# Reading a nanobody interface on a Capnocytophaga DUF721 protein

A lone glycine, the only loop residue in an otherwise helical site, marks the surface examined here on a DUF721 domain-containing protein from Capnocytophaga. The binder is a nanobody. Every structure and effect described is a prediction, and none rests on a binding measurement.

Target sequence: MSSYNLRYNSETPLKDVILAIFKRYNLNYGIDKVRVKEAWVEVMGKTIVRYTVNVRLQGSRLYVTLNNASLREDLNYGKSKLVNMLNEHLQKEVVKDIIFL

Starting nanobody: QVQLQESGGGLVQAGGSLRLSCAASGGISSIRVLAWFRQAPGKAREFAAGIGRINTPTDYEDSVKGRFTISRDNAKNTMYLQMNSLKPEDTAVYYCAAKVRGPLDPRLEEEDVAYWGKGTQVTVSS

This is the structural model for those sequences.
Amino acid sequence: MSSYNLRYNSETPLKDVILAIFKRYNLNYGIDKVRVKEAWVEVMGKTIVRYTVNVRLQGSRLYVTLNNASLREDLNYGKSKLVNMLNEHLQKEVVKDIIFL
Amino acid sequence: QVQLQESGGGLVQAGGSLRLSCAASGGISSIRVLAWFRQAPGKAREFAAGIGRINTPTDYEDSVKGRFTISRDNAKNTMYLQMNSLKPEDTAVYYCAAKVRGPLDPRLEEEDVAYWGKGTQVTVSS
């Protein structure tokens, strides 16, 4: 029938598995922070990037600081399409919302 | 897969106005930038105006800046070029152009263009 006989302290191996999962999650999130900034540059292009002061990912929200109020309003109007374009470029659902500052 | 149809061209006196339309159909969700190019007799086809999919900043060639206004109606999948204060030098075939890959910069080169319309003639008489 079953052959899953563990002779070791199962609490120790479980903690190691949990820590490995946690470390992998943090590494992937760190990679996503870098990749999303690169995606912004490649998706938006030179014209929009020229007005971009800062891009940072916090959780699944992307905070983008723009130094042009008219551009900020225009991009905010279309932000759902921007989210889709960024995630398509990343081939992963990294961003759920963009906050323009 | 994307089809572009221009309309609104014609003959107009110098100082007059025309409004060009470009209706897009087919795989329109792939369009990143829509633009107008123009080709005057004996000259290369040149960028005139461009606009991004998400109402990004527009861009214009210097010779038309202040006189031409590009816009789009996303509900109708139609791009417009309002041409005011027309000059004989604006006489050209105007082409609708679509870019489907790359960044949202509204200024295009010919090699950025994936789909072209057939063109519409604009003639400005003195």

Residues are numbered sequentially along each chain, without an antibody numbering scheme. Every substitution is in the nanobody, and each trial is built on and compared with the current lead, the best design so far.

In the starting model, the nanobody's CDR3 lies along the target's Val43 to Thr47, around the glycine, Gly45. CDR2 reaches the target's Thr47, Ile48, Leu75, Lys81 and Leu82, while Arg32 of CDR1 rests against target Met85.

## Leu34 to Met

What happens when Leu34 in CDR1 becomes Met? The substitution is predicted to be neutral, and the starting design remains the current lead. Neither side chain makes a lasting contact with the target, so exchanging one hydrophobic residue for another of similar size probably leaves the interface as it is.

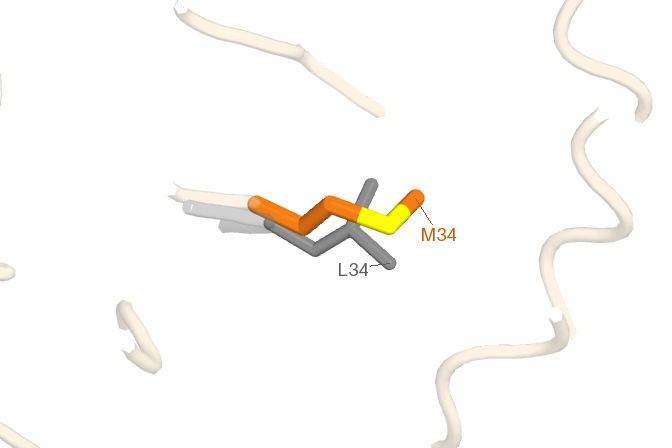
Leu34 to Met, with the old side chain gray and the new one orange; target residues, blue in these close-ups, are too distant to appear here. Here and below, any dashes link polar atoms that lie close in one sampled model; the text counts only contacts that most of the models share.

## Ile54 to Val and Leu104 to Ser

How does the design fare with Val for Ile54 in CDR2 and Ser for Leu104 in CDR3? It scores below the current lead, and the pair is dropped. Ile54 lies against the target's Leu75, Lys81 and Leu82. Leu104 covers target Met44 and Met85 and forms a backbone-to-backbone hydrogen bond with Val43. The variant cannot be placed reliably on the target. Both substitutions remove nonpolar surface, a plausible cause, but their shares cannot be separated.

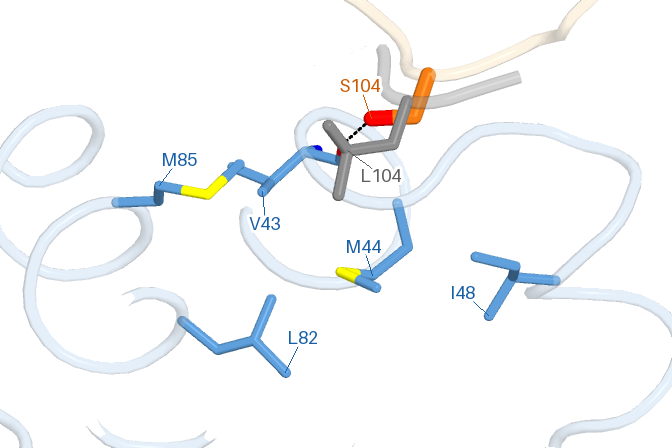
Leu104 to Ser, shown with target Val43, Met44, Ile48, Leu82 and Met85.

## Pro103 to Arg

What follows from replacing Pro103 in CDR3 with Arg? Predicted affinity is lower, so Pro stays. The compact proline ring sits against target Gly45, whereas the Arg variant has no dependable bound arrangement. Glycine lets a partner come very close to the backbone, and a long, charged side chain may not fit such a close approach.

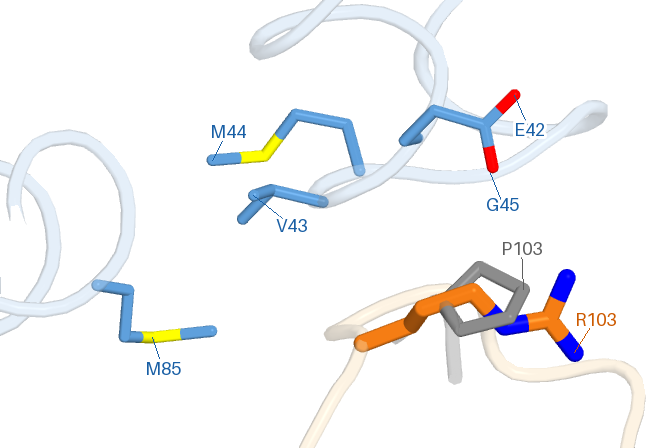
Pro103 to Arg beside target Glu42, Val43, Met44, Gly45 and Met85.

## Asp105 to Ser and Pro106 to Glu

What is the effect of changing two CDR3 neighbors, Asp105 to Ser and Pro106 to Glu? The pair is predicted to be deleterious and is not kept. Asp105 lies against target Gly45 and Lys46, hydrogen bonds to the backbone of Lys46 and Thr47, and also bonds to the Thr47 side chain. Pro106 only grazes Thr47. The variant's position is uncertain, perhaps because a carboxylate at 106 cannot stand in for one at 105, though losing the proline could also matter.

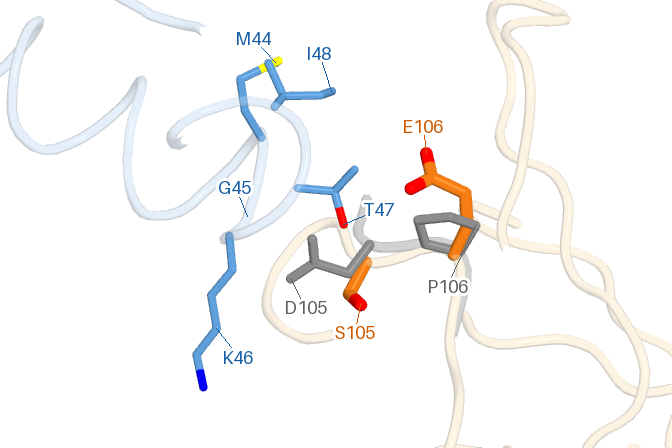
Asp105 to Ser and Pro106 to Glu, overlaid on the earlier design's pose, with target Met44 through Ile48.

## Asp105 to Tyr

How does Tyr compare with Asp at position 105? It ranks worse, and Asp is retained. No trustworthy model of the complex emerges. Target Lys46 and Thr47 begin a helix, where exposed backbone NH groups commonly welcome a negatively charged acceptor. A neutral aromatic side chain is probably a poor replacement for the carboxylate there.

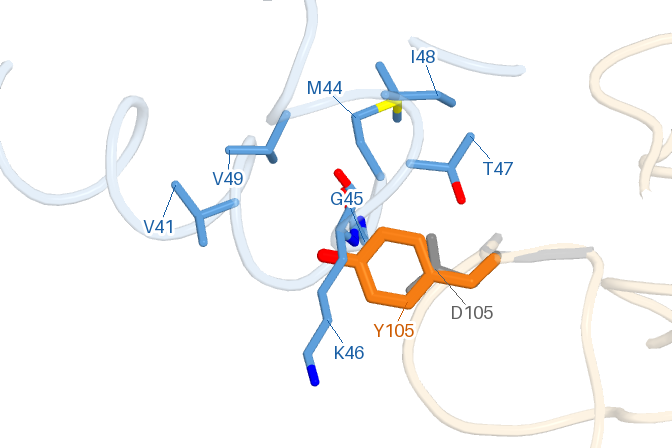
Asp105 to Tyr, overlaid on the earlier design's pose, with target Val41 and Met44 through Val49.

## Arg53 to Trp

What does Trp do in place of Arg53 in CDR2? It is predicted to stabilize the complex, and this variant becomes the current lead. Arg53 holds a positive charge near the target's positive Lys81. Trp instead lays its ring against target Gly78, Lys81 and Leu82, so the gain plausibly comes from trading repulsion for nonpolar contact. Elsewhere in the nanobody, Arg32 gains a salt bridge to target Glu88, while Ile54 loses touch with Leu82.

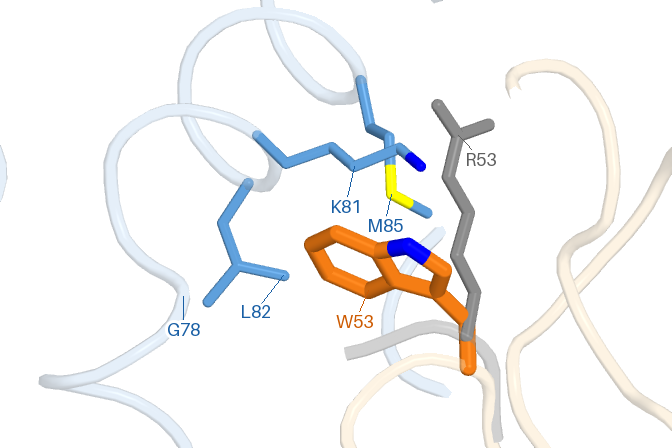
Arg53 to Trp with target Gly78, Lys81, Leu82 and Met85.

## Ser29 to Gly and Pro103 to Asn

Where does the design land with Gly for Ser29 in CDR1 and Asn for Pro103? It scores level with the current lead, which stays unchanged. Ser29 only brushes target Lys81, whereas Gly29 hydrogen bonds to it through its backbone. Pro103, now just skimming the target's Glu42 to Gly45, gives way to an Asn that sits against Val43 and Gly45, and the nanobody's Asp105 loses its Gly45 contact. A small residue seems tolerable at 103, although the two substitutions could offset each other.

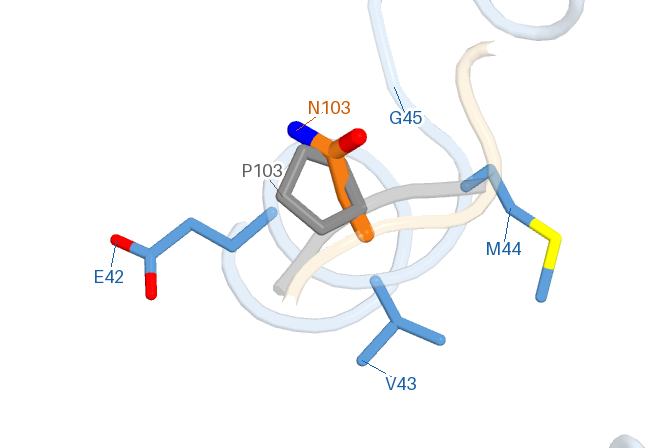
Pro103 to Asn alongside target Glu42, Val43, Met44 and Gly45.

## Leu104 to Phe and Glu109 to Ser

What comes of pairing Leu104 to Phe with Glu109 to Ser, both in CDR3? Predicted affinity is lower, and neither is carried forward. In the current lead, Leu104 contacts target Met44, Ile48 and Met85. Phe keeps both methionines and adds side contact with Val43, but loses Ile48, and the backbone hydrogen bond moves from Val43 to Met44. The nanobody's Trp53 picks up target Asp74 and Leu75, while Arg32 loses its Glu88 salt bridge.

These changes suggest a shifted, less favorable fit. Position 109 has no persistent target contact in either form, but it could act indirectly, so the loss cannot be pinned on Phe.

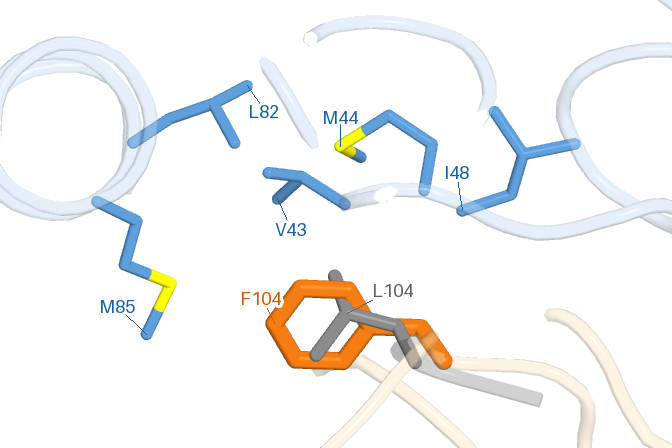
Leu104 to Phe among target Val43, Met44, Ile48, Leu82 and Met85.

## Pro103 to Tyr

What happens with Tyr at position 103? The variant scores far below the current lead and is discarded. Proline's light contact with the target's Glu42 to Gly45 gives way to a complex that cannot be modelled with confidence. Together with the Arg and Asn trials, this suggests that room beside the glycine is limited.

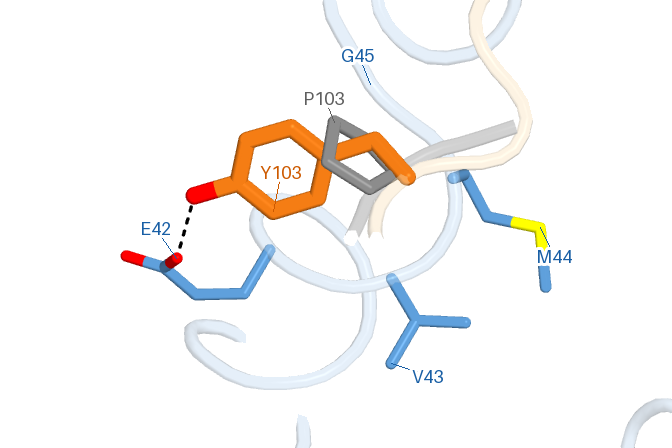
Pro103 to Tyr next to target Glu42, Val43, Met44 and Gly45.

## Pro57 to Ser

How does the complex respond when Pro57 in CDR2 becomes Ser? The substitution is predicted to destabilize it, so Pro is kept. Proline rests against target Thr47 and Ile48, while Ser holds no steady contact. The rest of the loop rearranges too: Trp53 leaves target Gly78, Lys81 and Leu82, and Ile54 takes up Lys81, Leu82 and Met85. The proline ring probably supplies both nonpolar contact and a restraint on the loop's shape.

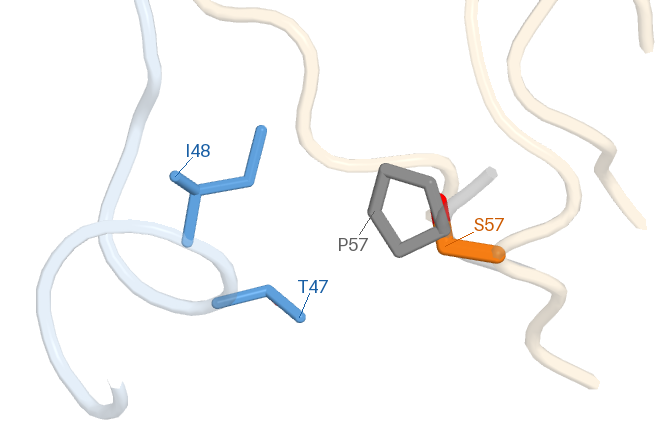
Pro57 to Ser opposite target Thr47 and Ile48.

## Asp105 to Ser

What does Asp105 to Ser do on its own? Predicted affinity is much lower, and the current lead stands. Asp bonds to the backbone of target Lys46 and Thr47, whereas the Ser variant finds no convincing placement. With Pro106 untouched, the loss traces to position 105. A short, neutral hydroxyl apparently cannot do the carboxylate's job.

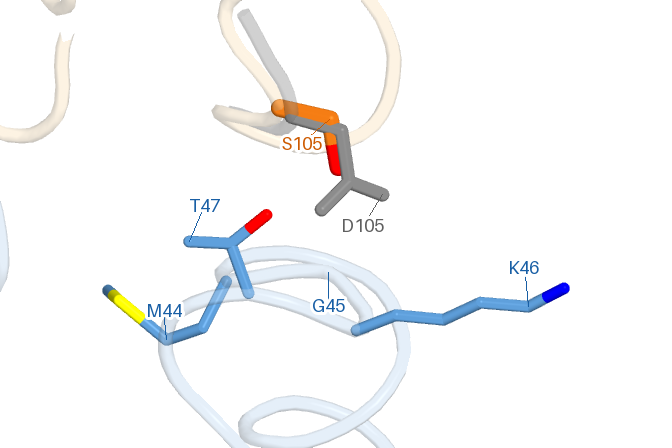
Asp105 to Ser with target Met44, Gly45, Lys46 and Thr47.

## Arg32 to Leu and Pro103 to Trp

How do Arg32 to Leu and Pro103 to Trp fare together? They rank far worse, and both are dropped. Arg32 lies against target Met85 and pairs with Glu88, while Pro103 skims the stretch ending at Gly45. The variant's binding mode is unresolved. Leu cannot form the salt bridge, and Trp brings bulk where Arg and Tyr do poorly. Either could contribute, so this trial does not establish what Arg32 is worth.

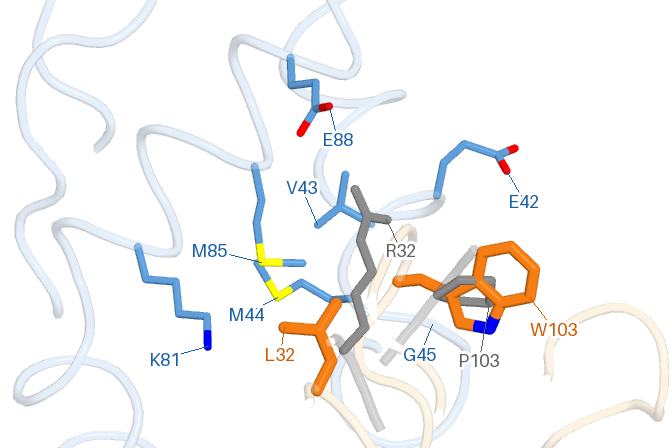
Pro103 to Trp and Arg32 to Leu, with target Glu42 through Gly45, Lys81, Met85 and Glu88.

## Val33 to Ile and Asp105 to Glu

What results from Val33 to Ile in CDR1 combined with Asp105 to Glu? The pair is predicted to be beneficial, and both join Trp53 in the current lead. Glu105 preserves the hydrogen bonds to the backbone of target Lys46 and Thr47. It also bonds to the Thr47 side chain, which Asp no longer does in the preceding lead, though it gives up the snug contact with Gly45 and Lys46.

The longer side chain may position the carboxylate better. Neither Val33 nor Ile33 has a stable target contact, but an effect within the nanobody is possible, so the credit belongs to the pair.

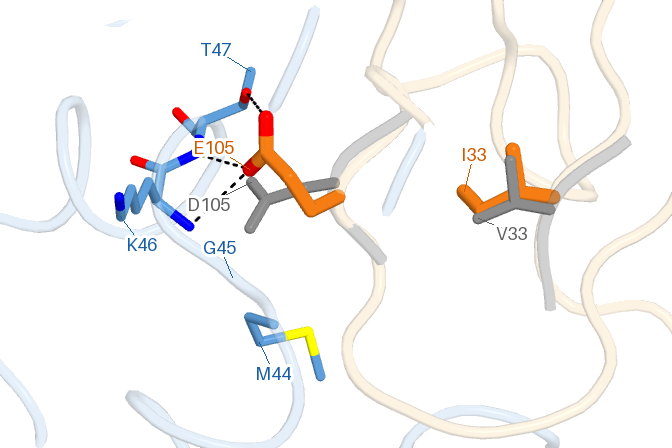
Asp105 to Glu and Val33 to Ile, with target Met44, Gly45, Lys46 and Thr47.

## Glu105 to Phe

What if Glu105 then becomes Phe? The change is predicted to be strongly deleterious, and Glu stays. Phe has no side-chain acceptor to continue the hydrogen bonds with target Lys46 and Thr47, and the variant yields no reliable complex. Across the residues tried here, the carboxylate appears to be the feature that counts.

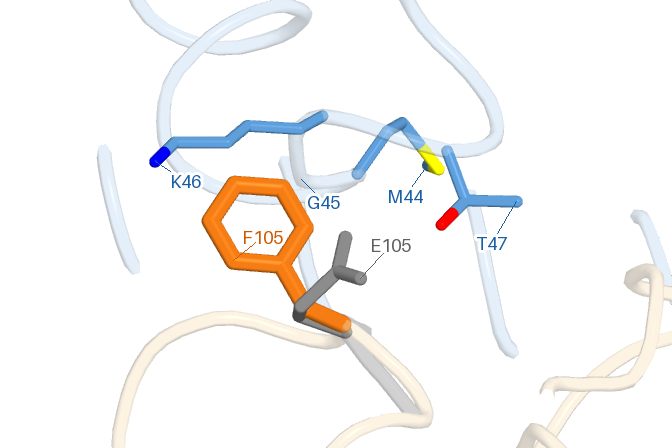
Glu105 to Phe, overlaid on the earlier design's pose, with target Met44, Gly45, Lys46 and Thr47.

## Leu104 to Asn

How does Asn perform in place of Leu104? It scores far below the current lead and is not adopted. Leu fits against target Met44, Ile48 and Met85, with its backbone bonded to Val43, but the Asn variant has no well-defined position. The two side chains are similar in shape, which suggests that a small polar amide is badly suited to this greasy patch.

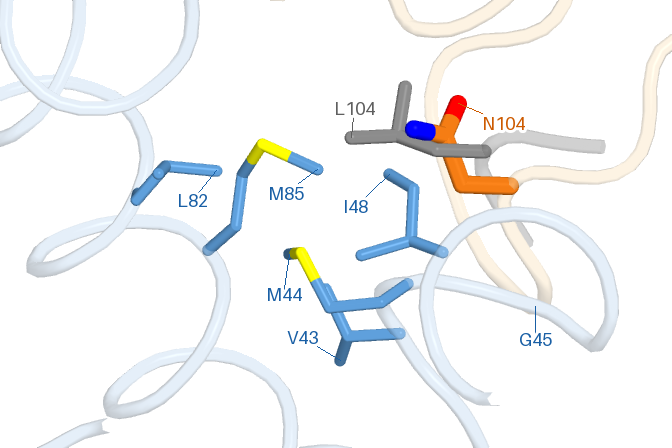
Leu104 to Asn with target Val43, Met44, Gly45, Ile48, Leu82 and Met85.

## Leu104 to Tyr

What is the effect of Tyr at position 104? Predicted affinity is much higher, and the variant becomes the current lead. Tyr keeps the backbone hydrogen bond to target Val43 and the contacts with Met44, Ile48 and Met85. In CDR2, Ile54 gains target Lys81 and Leu82, while Trp53 lets go of Gly78 and Leu82.

The larger ring may fill the patch more fully, but the contacts do not explain the size of the gain. The earlier Phe variant loses Ile48 and shifts the backbone bond, so aromatic character may not be enough. It also differs at positions 33, 105 and 109, which prevents a clean test of Tyr's hydroxyl.

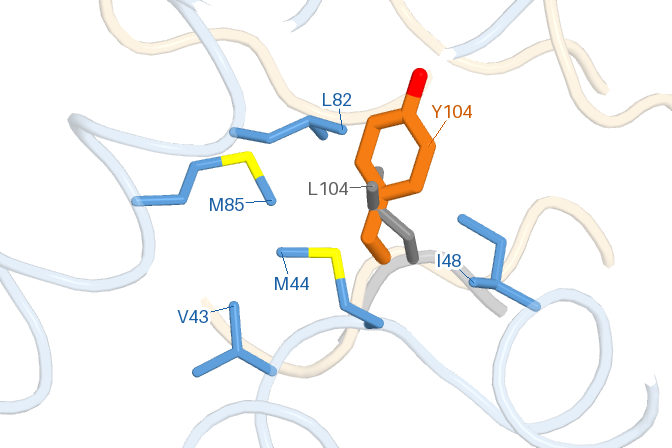
Leu104 to Tyr amid target Val43, Met44, Ile48, Leu82 and Met85.

## The final design

The best design overall carries Val33 to Ile, Arg53 to Trp, Leu104 to Tyr and Asp105 to Glu. It ranks far better than the start, and its interface is predicted with confidence.

Final nanobody: QVQLQESGGGLVQAGGSLRLSCAASGGISSIRILAWFRQAPGKAREFAAGIGWINTPTDYEDSVKGRFTISRDNAKNTMYLQMNSLKPEDTAVYYCAAKVRGPYEPRLEEEDVAYWGKGTQVTVSS

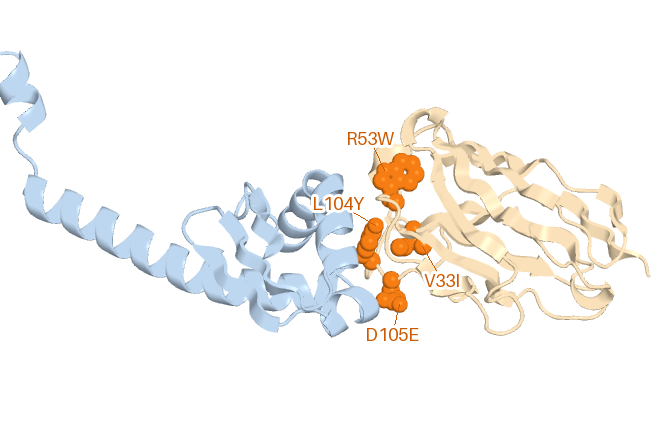
The whole final complex, with the target pale blue, the nanobody pale orange and the side chains that differ from the start as orange spheres.

## What this target wants from a binder

The predictions favor two adjacent anchors in CDR3. Position 104 needs a sizable, largely nonpolar side chain against target Met44, Ile48 and Met85, with its backbone bonded to Val43. Tyr is the best tried, and Leu serves. Position 105 needs a carboxylate, Glu or Asp, facing the backbone of target Lys46 and Thr47. Beside them, position 103 is best kept compact.

In CDR2, the models favor Trp53 against target Lys81, and Pro57 against Thr47 and Ile48. The final model also places the nanobody's Ile54 on target Leu75, Gly78, Lys81 and Leu82, and its Thr56 on Asp74 and Leu75. CDR1 adds backbone hydrogen bonds from Ser29 and Ile31 to target Lys81, while Arg32 meets Met85 and Glu88. None of these supporting residues is tested alone.

The predictions argue against bulky residues at 103, small polar ones at 104 or 57, neutral ones at 105, and a positive charge at 53 next to the target's Lys81.